Scientist: A glutamate sits on a helix beside hydrophobic side chains in our target, a DUF3343 domain-containing protein from Eubacteriales. The binder is a nanobody, numbered sequentially along its chain.

Target sequence: MEKFMFIAFRSREHTVKFFEEMRSRGIVGTVINTPREAEAGCGLSVRFSPRQKNAVLSILERHGFSSFIGVFEATATDGKRFVRPA

Starting nanobody: EVKLVESGGGLVQPGGSLRLSCAASGSLLQFPRMGWYRQTPGKQRDLVADISIAGNTNYGDSVKGRFTISRDNTKNTVYLQMNSLKPEDTAVYYCYGKIGGGQKYWGQGTQVTVSS

Here is the predicted structure of the unmutated complex.
């Protein structure tokens, strides 16, 4: 069973900016294609560990990201992936 | 299209309690900050409480200690527990959600009346 979180934006530029802000704070993450299960359209997201959730969310409080869509949790089981808002 | 739907308003006696709910529907859009303002006729809206997606809260001075805001990010819903209600708390309570860049979305409002 695999579990990860991701934060989605409509703008690729905002995804990259968010990733850079995470890196500047020492928060580990990976840019991914936004999972289709989120029904958030085509785009880029930043994947991160659930244990880093609060640190990631604090960036949203400090910075206004007008293309922010949501924060999601993904769980993979038996070749299927389930995505829910978190 | 995002809609904010309030519920839980009504008539209550002084010293009573009410719990308001506000759910965002029609979109997967989560709000970095959600909360409540209230308005009496002829006056400006005043902040009651708000809460960030990370759980950080702000309260208006007149409600601090009596009201508690919380949220459930999985339901994109915010709750306001109102205890020790006073006649001064009588107002229309508006849910709001704020997205990045400062744009706010408002609900239609729910009436709270504190009267004997």
């Amino acid at each position: 069973m695999e579990k990860f979180m991701f934060i989605a934006f409509r703008s690729r530029e905002h995804t990259v900016k968010f990733f850079e802000e995470m890196r500047s704070r020492g928060i580990v993450g990976t840019v991914i294609n936004t999972p289709r299960e989120a029904e958030a359209g085509c785009g880029l997201s930043v994947r991160f560990s659930p244990r880093q959730k609060n640190a990631v969310l604090s960036i949203l409080e400090r910075h206004g990201f007008s293309s922010f869509i949501g924060v999601f949790e993904a769980t993979a089981t038996d070749g299927k992936r389930f995505v829910r808002p978190a | 299209e995002v809609k904010l739907v309030e519920s839980g308003g009504g008539l209550v006696q002084p010293g009573g309690s009410l719990r308001l709910s506000c759910a965002a529907s029609g979109s997967l859009l989560q709000f970095p900050r959600m909360g409540w303002y209230r308005q009496t006729p002829g006056k400006q809206r005043d902040l009651v409480a708000d809460i960030s997606i990370a759980g950080n809260t702000n309260y208006g001075d007149s409600v601090k200690g009596r009201f508690t805001i919380s949220r459930d990010n999985t339901k994109n819903t915010v709750y306001l527990q109102m205890n020790s209600l006073k006649p001064e708390d009588t107002a229309v309570y508006y849910c709001y959600g704020k997205i990045g860049g400062g744009q706010k979305y408002w609900g239609q409002g729910t009436q709270v009346t504190v009267s004997s």

Colleague: That glutamate is the target's E61. The site also includes its helical L57, loop residue F68 and the strand from I69 to F72. All structures and outcomes here are computed, and none is experimentally confirmed.

Scientist: The first candidate is S52R/G100Q. The binder's S52, in CDR2, hydrogen-bonds to the target's E61, while G100, in CDR3, grazes the target's loop at G64 to S66. Good or bad for predicted binding?

Colleague: Bad, with no reliable pose. Arginine complements glutamate in charge, but either larger side chain may lack room.

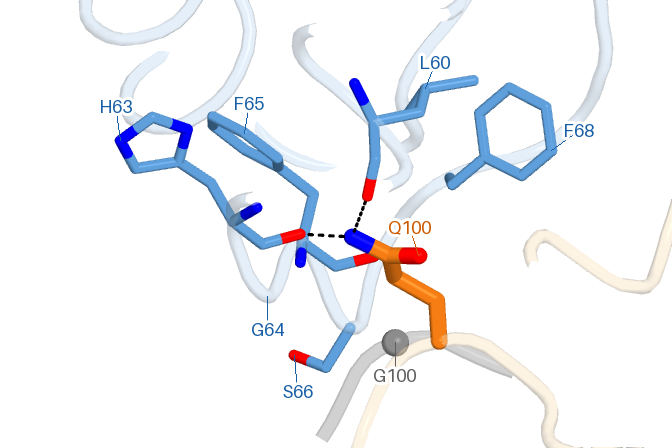
G100Q near the target's G64, F65 and S66, with old side chains gray, new ones orange and target residues blue. Each close-up shows one of several predicted models, with close polar atoms joined by dashes; only those that persist from model to model count as bonds in the text.

Scientist: In S52Y/G55Y, the same serine changes along with a CDR2 glycine that brushes the target's E61. Is it a predicted improvement or regression?

Colleague: A regression, and the placement is uncertain. Two aromatic rings may crowd the approach to the helix.

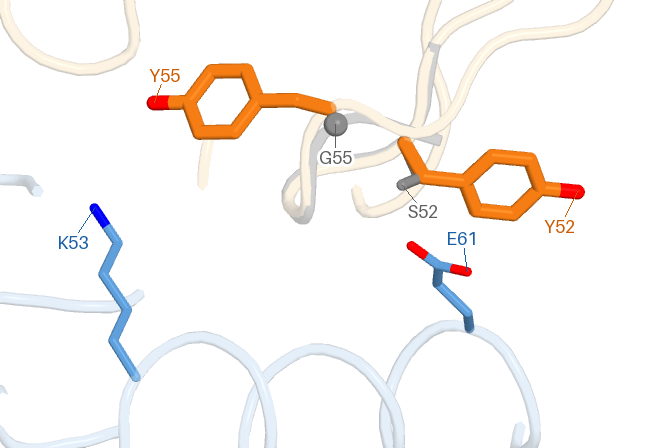
S52Y/G55Y laid onto the earlier pose, with the target's K53 and E61.

Scientist: Take Q30R/G101R. In CDR1, Q30 hydrogen-bonds to the backbone of the target's I69 and V71 and rests against its F68 and G70. G101 skims the target's S66. How does the modelled interaction change?

Colleague: It weakens, and no dependable pose emerges. Glutamine's amide suits an exposed strand edge, and arginine may fit it poorly, though either mutation could be responsible.

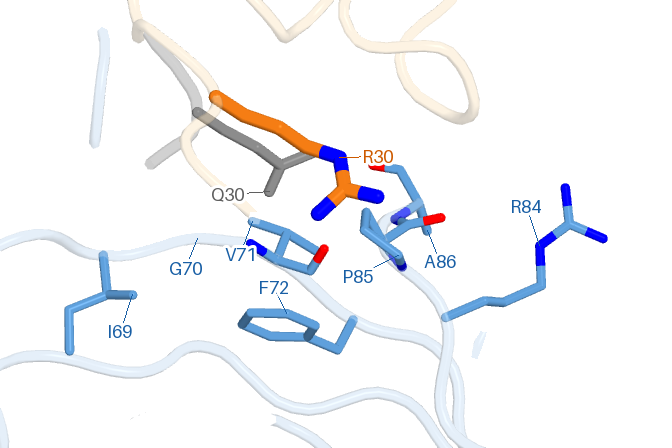
Q30R laid onto the earlier pose, beside the target's I69, G70 and V71.

Scientist: G100A/G101S replaces both glycines lying lightly against the target's loop around S66. Is predicted binding lower or higher?

Colleague: Lower, again without a trustworthy pose. These additions are small, so CDR3 may need the backbone freedom of at least one glycine.

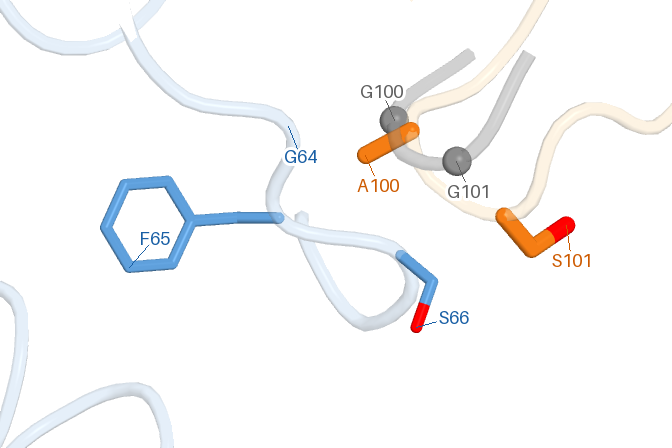
G100A/G101S laid onto the earlier pose, near the target's G64, F65 and S66.

Scientist: L28V/L29V shortens two CDR1 leucines, which lie against the target's E39 and I69 respectively. Good or bad in the prediction?

Colleague: Good, and it becomes the incumbent. V28 only brushes the target's R10, V29 grazes its I69, and the binder's S52 stops packing against the glutamate. These lighter contacts don't explain the gain.

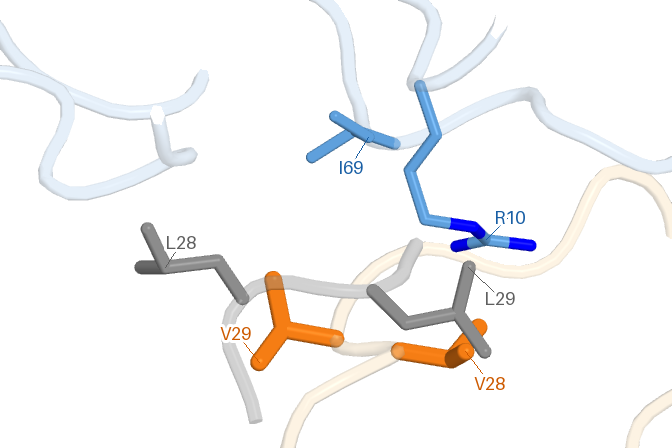
L28V/L29V near the target's R10 and I69, with the old binder laid onto the new pose.

Scientist: Next is P32V/R33I, in CDR1. In the incumbent, P32 rests on the target's F68, and R33 forms a salt bridge with its E61. Improvement or regression, as modelled?

Colleague: An improvement, so both carry forward. V32 keeps the aromatic contact, while I33 finds no lasting partner. Valine may let the loop settle better than rigid proline does, enough to outweigh the lost bridge.

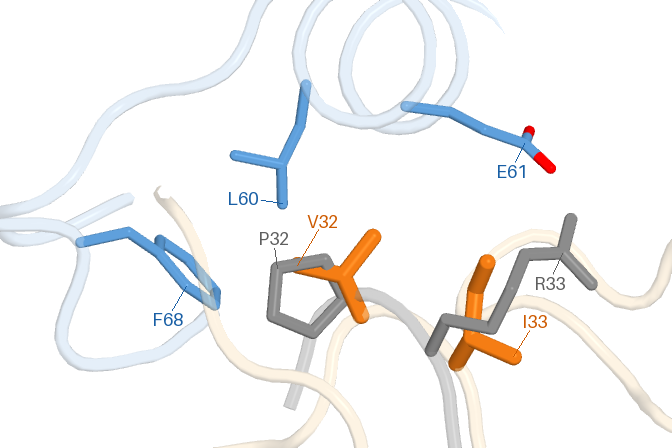
P32V/R33I beside the target's L60, E61 and F68.

Scientist: What does V29I/S52Y do to the predicted interaction? V29 lightly touches the target's R10, F68 and I69, and S52 hydrogen-bonds to and packs against its E61.

Colleague: It diminishes it. I29 makes the same faint contacts, and Y52 lies against the glutamate without the hydrogen bond. Losing that bond is a plausible cost.

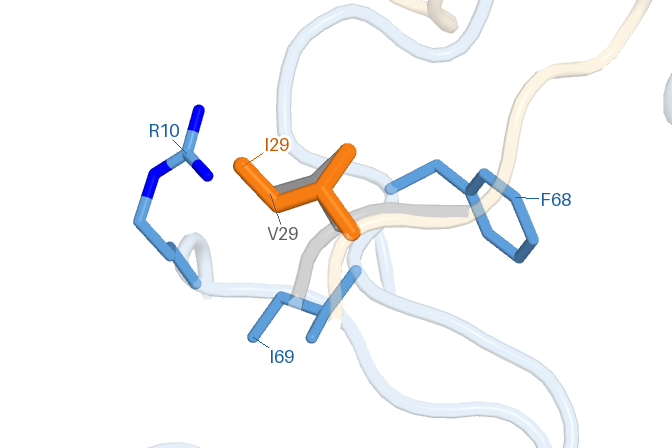
V29I with the target's R10, F68 and I69.

Scientist: I33R puts arginine back where isoleucine has no steady contact. Is binding expected to be lower or higher?

Colleague: Higher, giving a new incumbent. The salt bridge to the target's E61 returns, and probably supplies the gain. This also isolates P32V as the helpful half of the earlier pair.

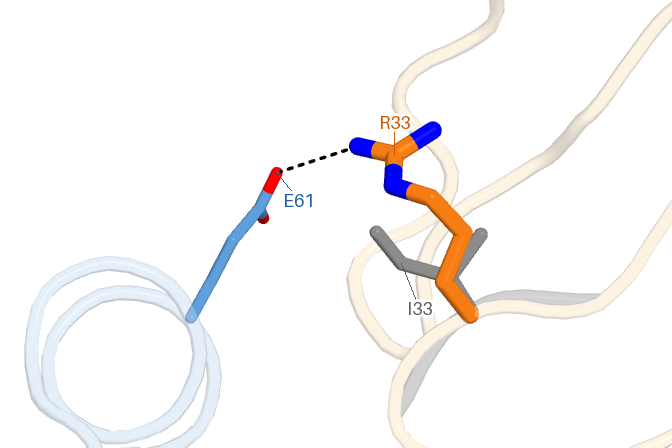
I33R and the target's E61.

Scientist: Consider V29I/Q30F. V29 grazes the target's F68 and I69, while Q30 hydrogen-bonds along its strand. Good or bad for modelled binding?

Colleague: Very bad, with no credible pose. Phenylalanine's ring cannot replace an amide's hydrogen bonding, though I29 appears in another losing candidate and may share the blame.

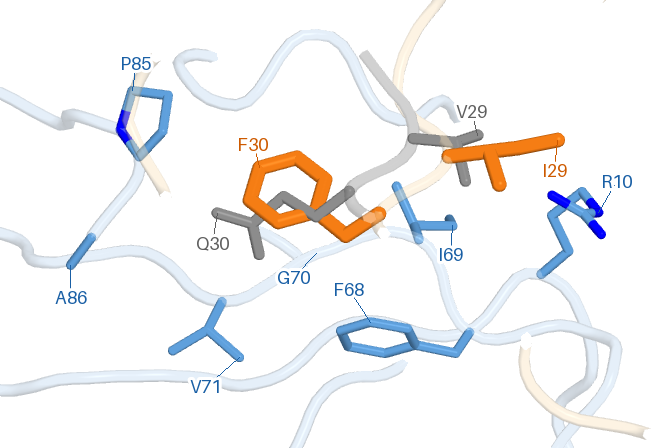
V29I/Q30F beside the target's R10 and F68 to V71.

Scientist: In I53K/I99Q, CDR2's I53 sits against the target's L57, L60 and F68, while CDR3's I99 has no stable contact. A predicted improvement or regression?

Colleague: An improvement, and both are kept. K53 lies against the target's L57, F68 and V71, while the binder's Q30 stops packing on that phenylalanine. Lysine's long hydrocarbon stem may suit this patch while its charged tip stays exposed. Q99 still has no steady partner, but could act indirectly.

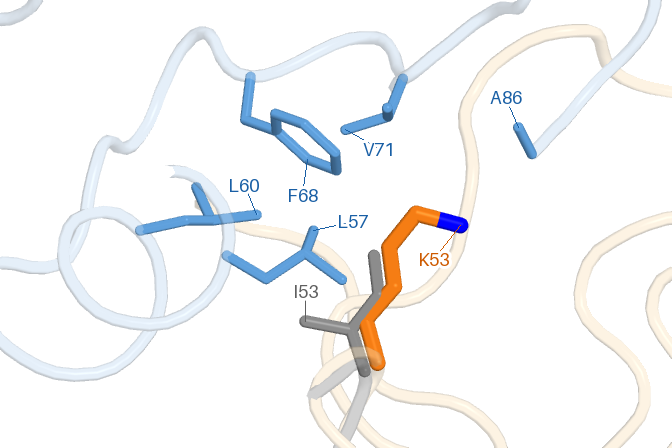
I53K among the target's L57, L60, F68, V71 and A86.

Scientist: How does A54L/G101N alter the computed interaction? A54, in CDR2, rests on the target's L57, and G101 skims its F65 and S66.

Colleague: It strengthens it, and this becomes the incumbent. L54 spreads across the target's N54, L57 and S58. N101 packs against the target's S66 and makes a backbone-to-backbone hydrogen bond with it. Broader helix coverage and a better secured CDR3 could both contribute.

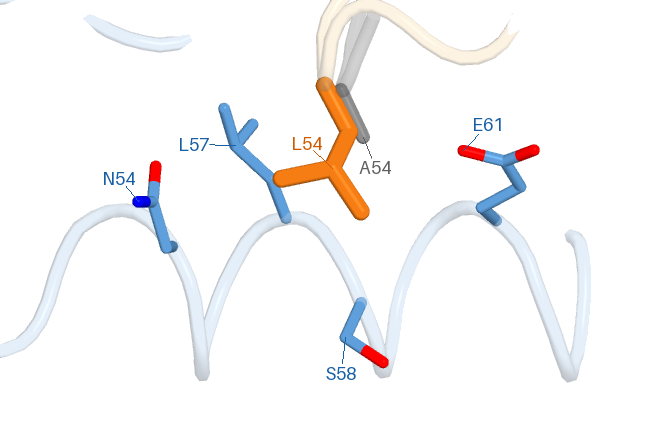
A54L against the target's N54, L57, S58 and E61.

Scientist: Now N56D/G100L. CDR2's N56 hydrogen-bonds to the target's E61, and G100 brushes its F65 and S66. Lower or higher predicted binding?

Colleague: Much lower. D56 puts a negative charge beside the glutamate. L100 packs against the target's F65 and F68, but the binder loses R33's salt bridge and N101's backbone bond. Charge repulsion and a displaced CDR3 are both plausible causes.

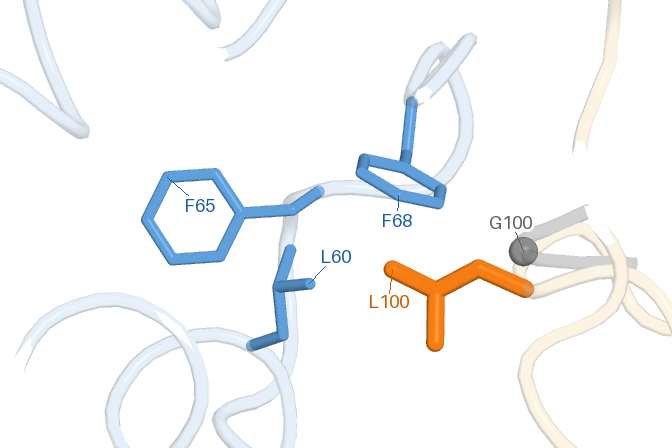
G100L with the target's L60, F65 and F68.

Scientist: Q30L/S52L changes the residues that hydrogen-bond to the target's strand and to its E61, respectively. Is the prediction good or bad?

Colleague: Very bad, and the complex has no convincing pose. Leucine side chains cannot hydrogen-bond, so the binder probably loses polar anchoring in both places.

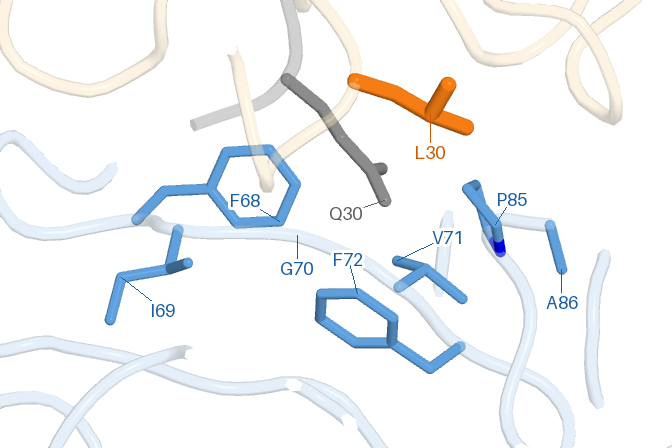
Q30L laid onto the earlier pose, along the target's F68 to F72.

Scientist: What about V28N/L54D? By now V28 nestles against the target's A40, I69 and F72, and L54 covers its N54, L57 and S58. Improvement or regression in the model?

Colleague: A large regression. N28 hydrogen-bonds to the backbone of the target's E39, and D54 retains only its L57. The binder's V32 gains contact with the target's L60, but N56 lets go of the glutamate. The new contacts apparently cannot repay the lost hydrophobic packing and hydrogen bond.

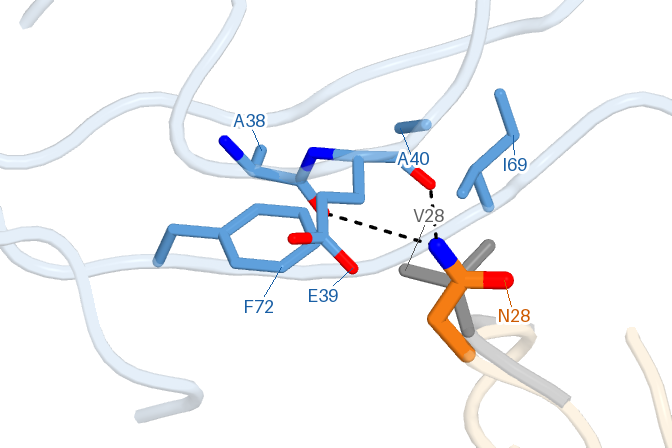
V28N near the target's E39, A40, I69 and F72.

Scientist: V28I/R33T changes that same valine and the arginine bridging to the target's E61. What happens to the predicted interaction?

Colleague: It is diminished. I28 keeps only the target's A40, and T33 has no lasting contact. The missing bridge probably matters, and isoleucine may also fit less neatly than valine.

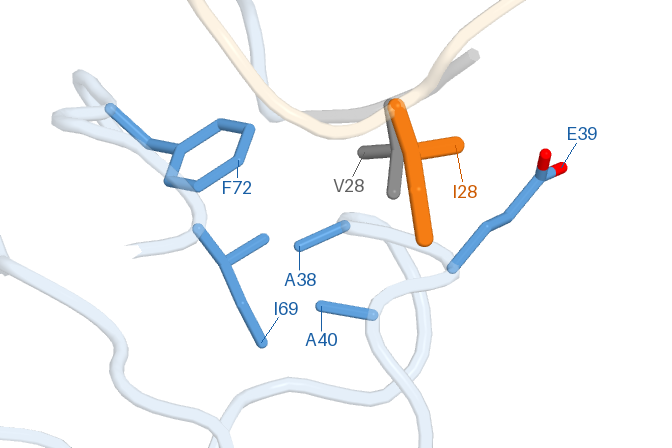
V28I near the target's A40, I69 and F72.

Scientist: N101S alters the residue that packs on the target's S66 and bonds to its backbone. Is computed binding lower or higher?

Colleague: Essentially the same, so the incumbent stays. S101 loses the packing but keeps the backbone bond, suggesting that asparagine's side chain adds little. It also hints that G100A was the problem in G100A/G101S, although the background differs.

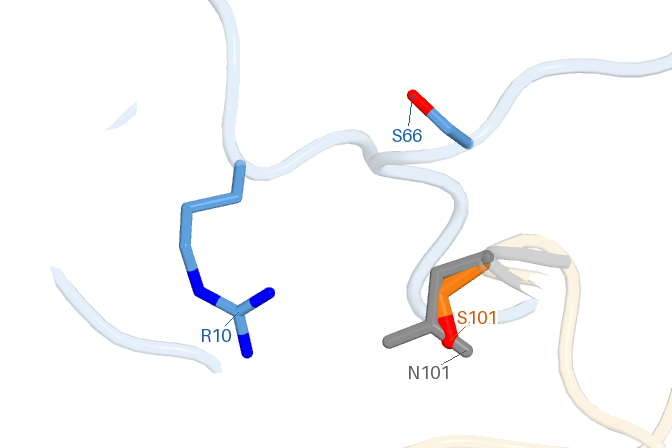
N101S with the target's R10 and S66.

Scientist: Take S52T/K53T. S52 hydrogen-bonds to the target's E61. K53 lies across its L57, F68 and V71, and now also bonds to the backbone of its A86. Good or bad, as predicted?

Colleague: Very bad. T52 keeps the hydrogen bond, but T53 only grazes the helix. R33's salt bridge disappears, V28 trades the target's F72 for E39, and L54 trades its S58 for E61. Threonine may be too short at 53, or its branch at 52 may shift the binder.

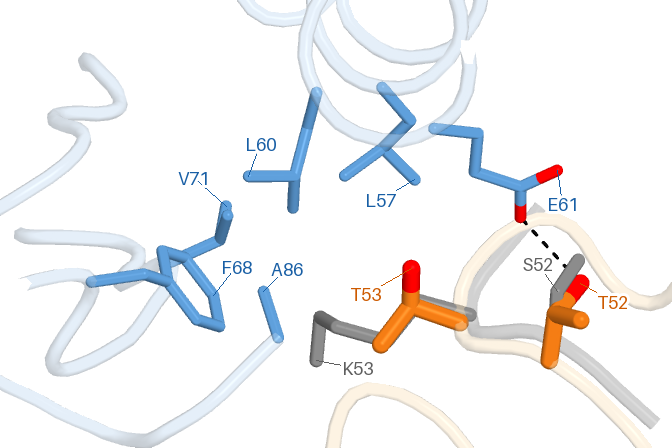
S52T/K53T near the target's L57, E61, F68, V71 and A86.

Scientist: K53L changes only that lysine, with its hydrophobic contacts and its bond to the target's A86. A predicted improvement or regression?

Colleague: A regression. L53 packs only against the target's F68. Hydrophobicity alone seems insufficient here, since lysine offers both reach and a hydrogen-bonding tip.

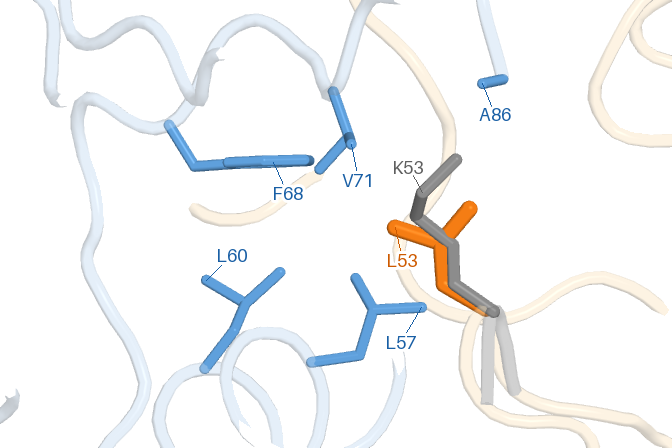
K53L among the target's L57, F68, V71 and A86.

Scientist: Which design comes out best overall?

Colleague: The one carrying L28V/L29V/P32V/I53K/A54L/I99Q/G101N. Its interface is confidently modelled, and its predicted binding is far better than the starting nanobody's.

Final sequence: EVKLVESGGGLVQPGGSLRLSCAASGSVVQFVRMGWYRQTPGKQRDLVADISKLGNTNYGDSVKGRFTISRDNTKNTVYLQMNSLKPEDTAVYYCYGKQGNGQKYWGQGTQVTVSS

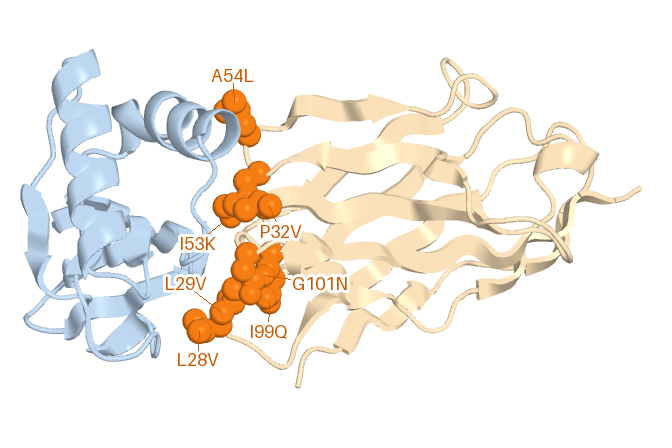
The final complex, with the target pale blue, the binder pale orange and side chains that differ from the start as orange spheres.

Scientist: What does this target want from a binder?

Colleague: The predictions favor surrounding the target's E61 with a positive charge and small hydrogen-bond donors, here R33, S52 and N56. They favor the binder's Q30 along the target's strand, and compact valines at 28 and 32 against its A40, I69, F72 and F68. The binder's K53 reaches across the hydrophobic patch to the target's A86, which framework N73 also touches, and L54 covers the helix. At binder position 101, asparagine or serine can keep the backbone bond to the target's S66.

The predictions disfavor shortening K53 or giving up R33. Candidates also fare worse with acidic residues near the target's glutamate, or with Q30, S52 or G100 replaced, though that evidence comes from paired mutations and leaves each one's share uncertain.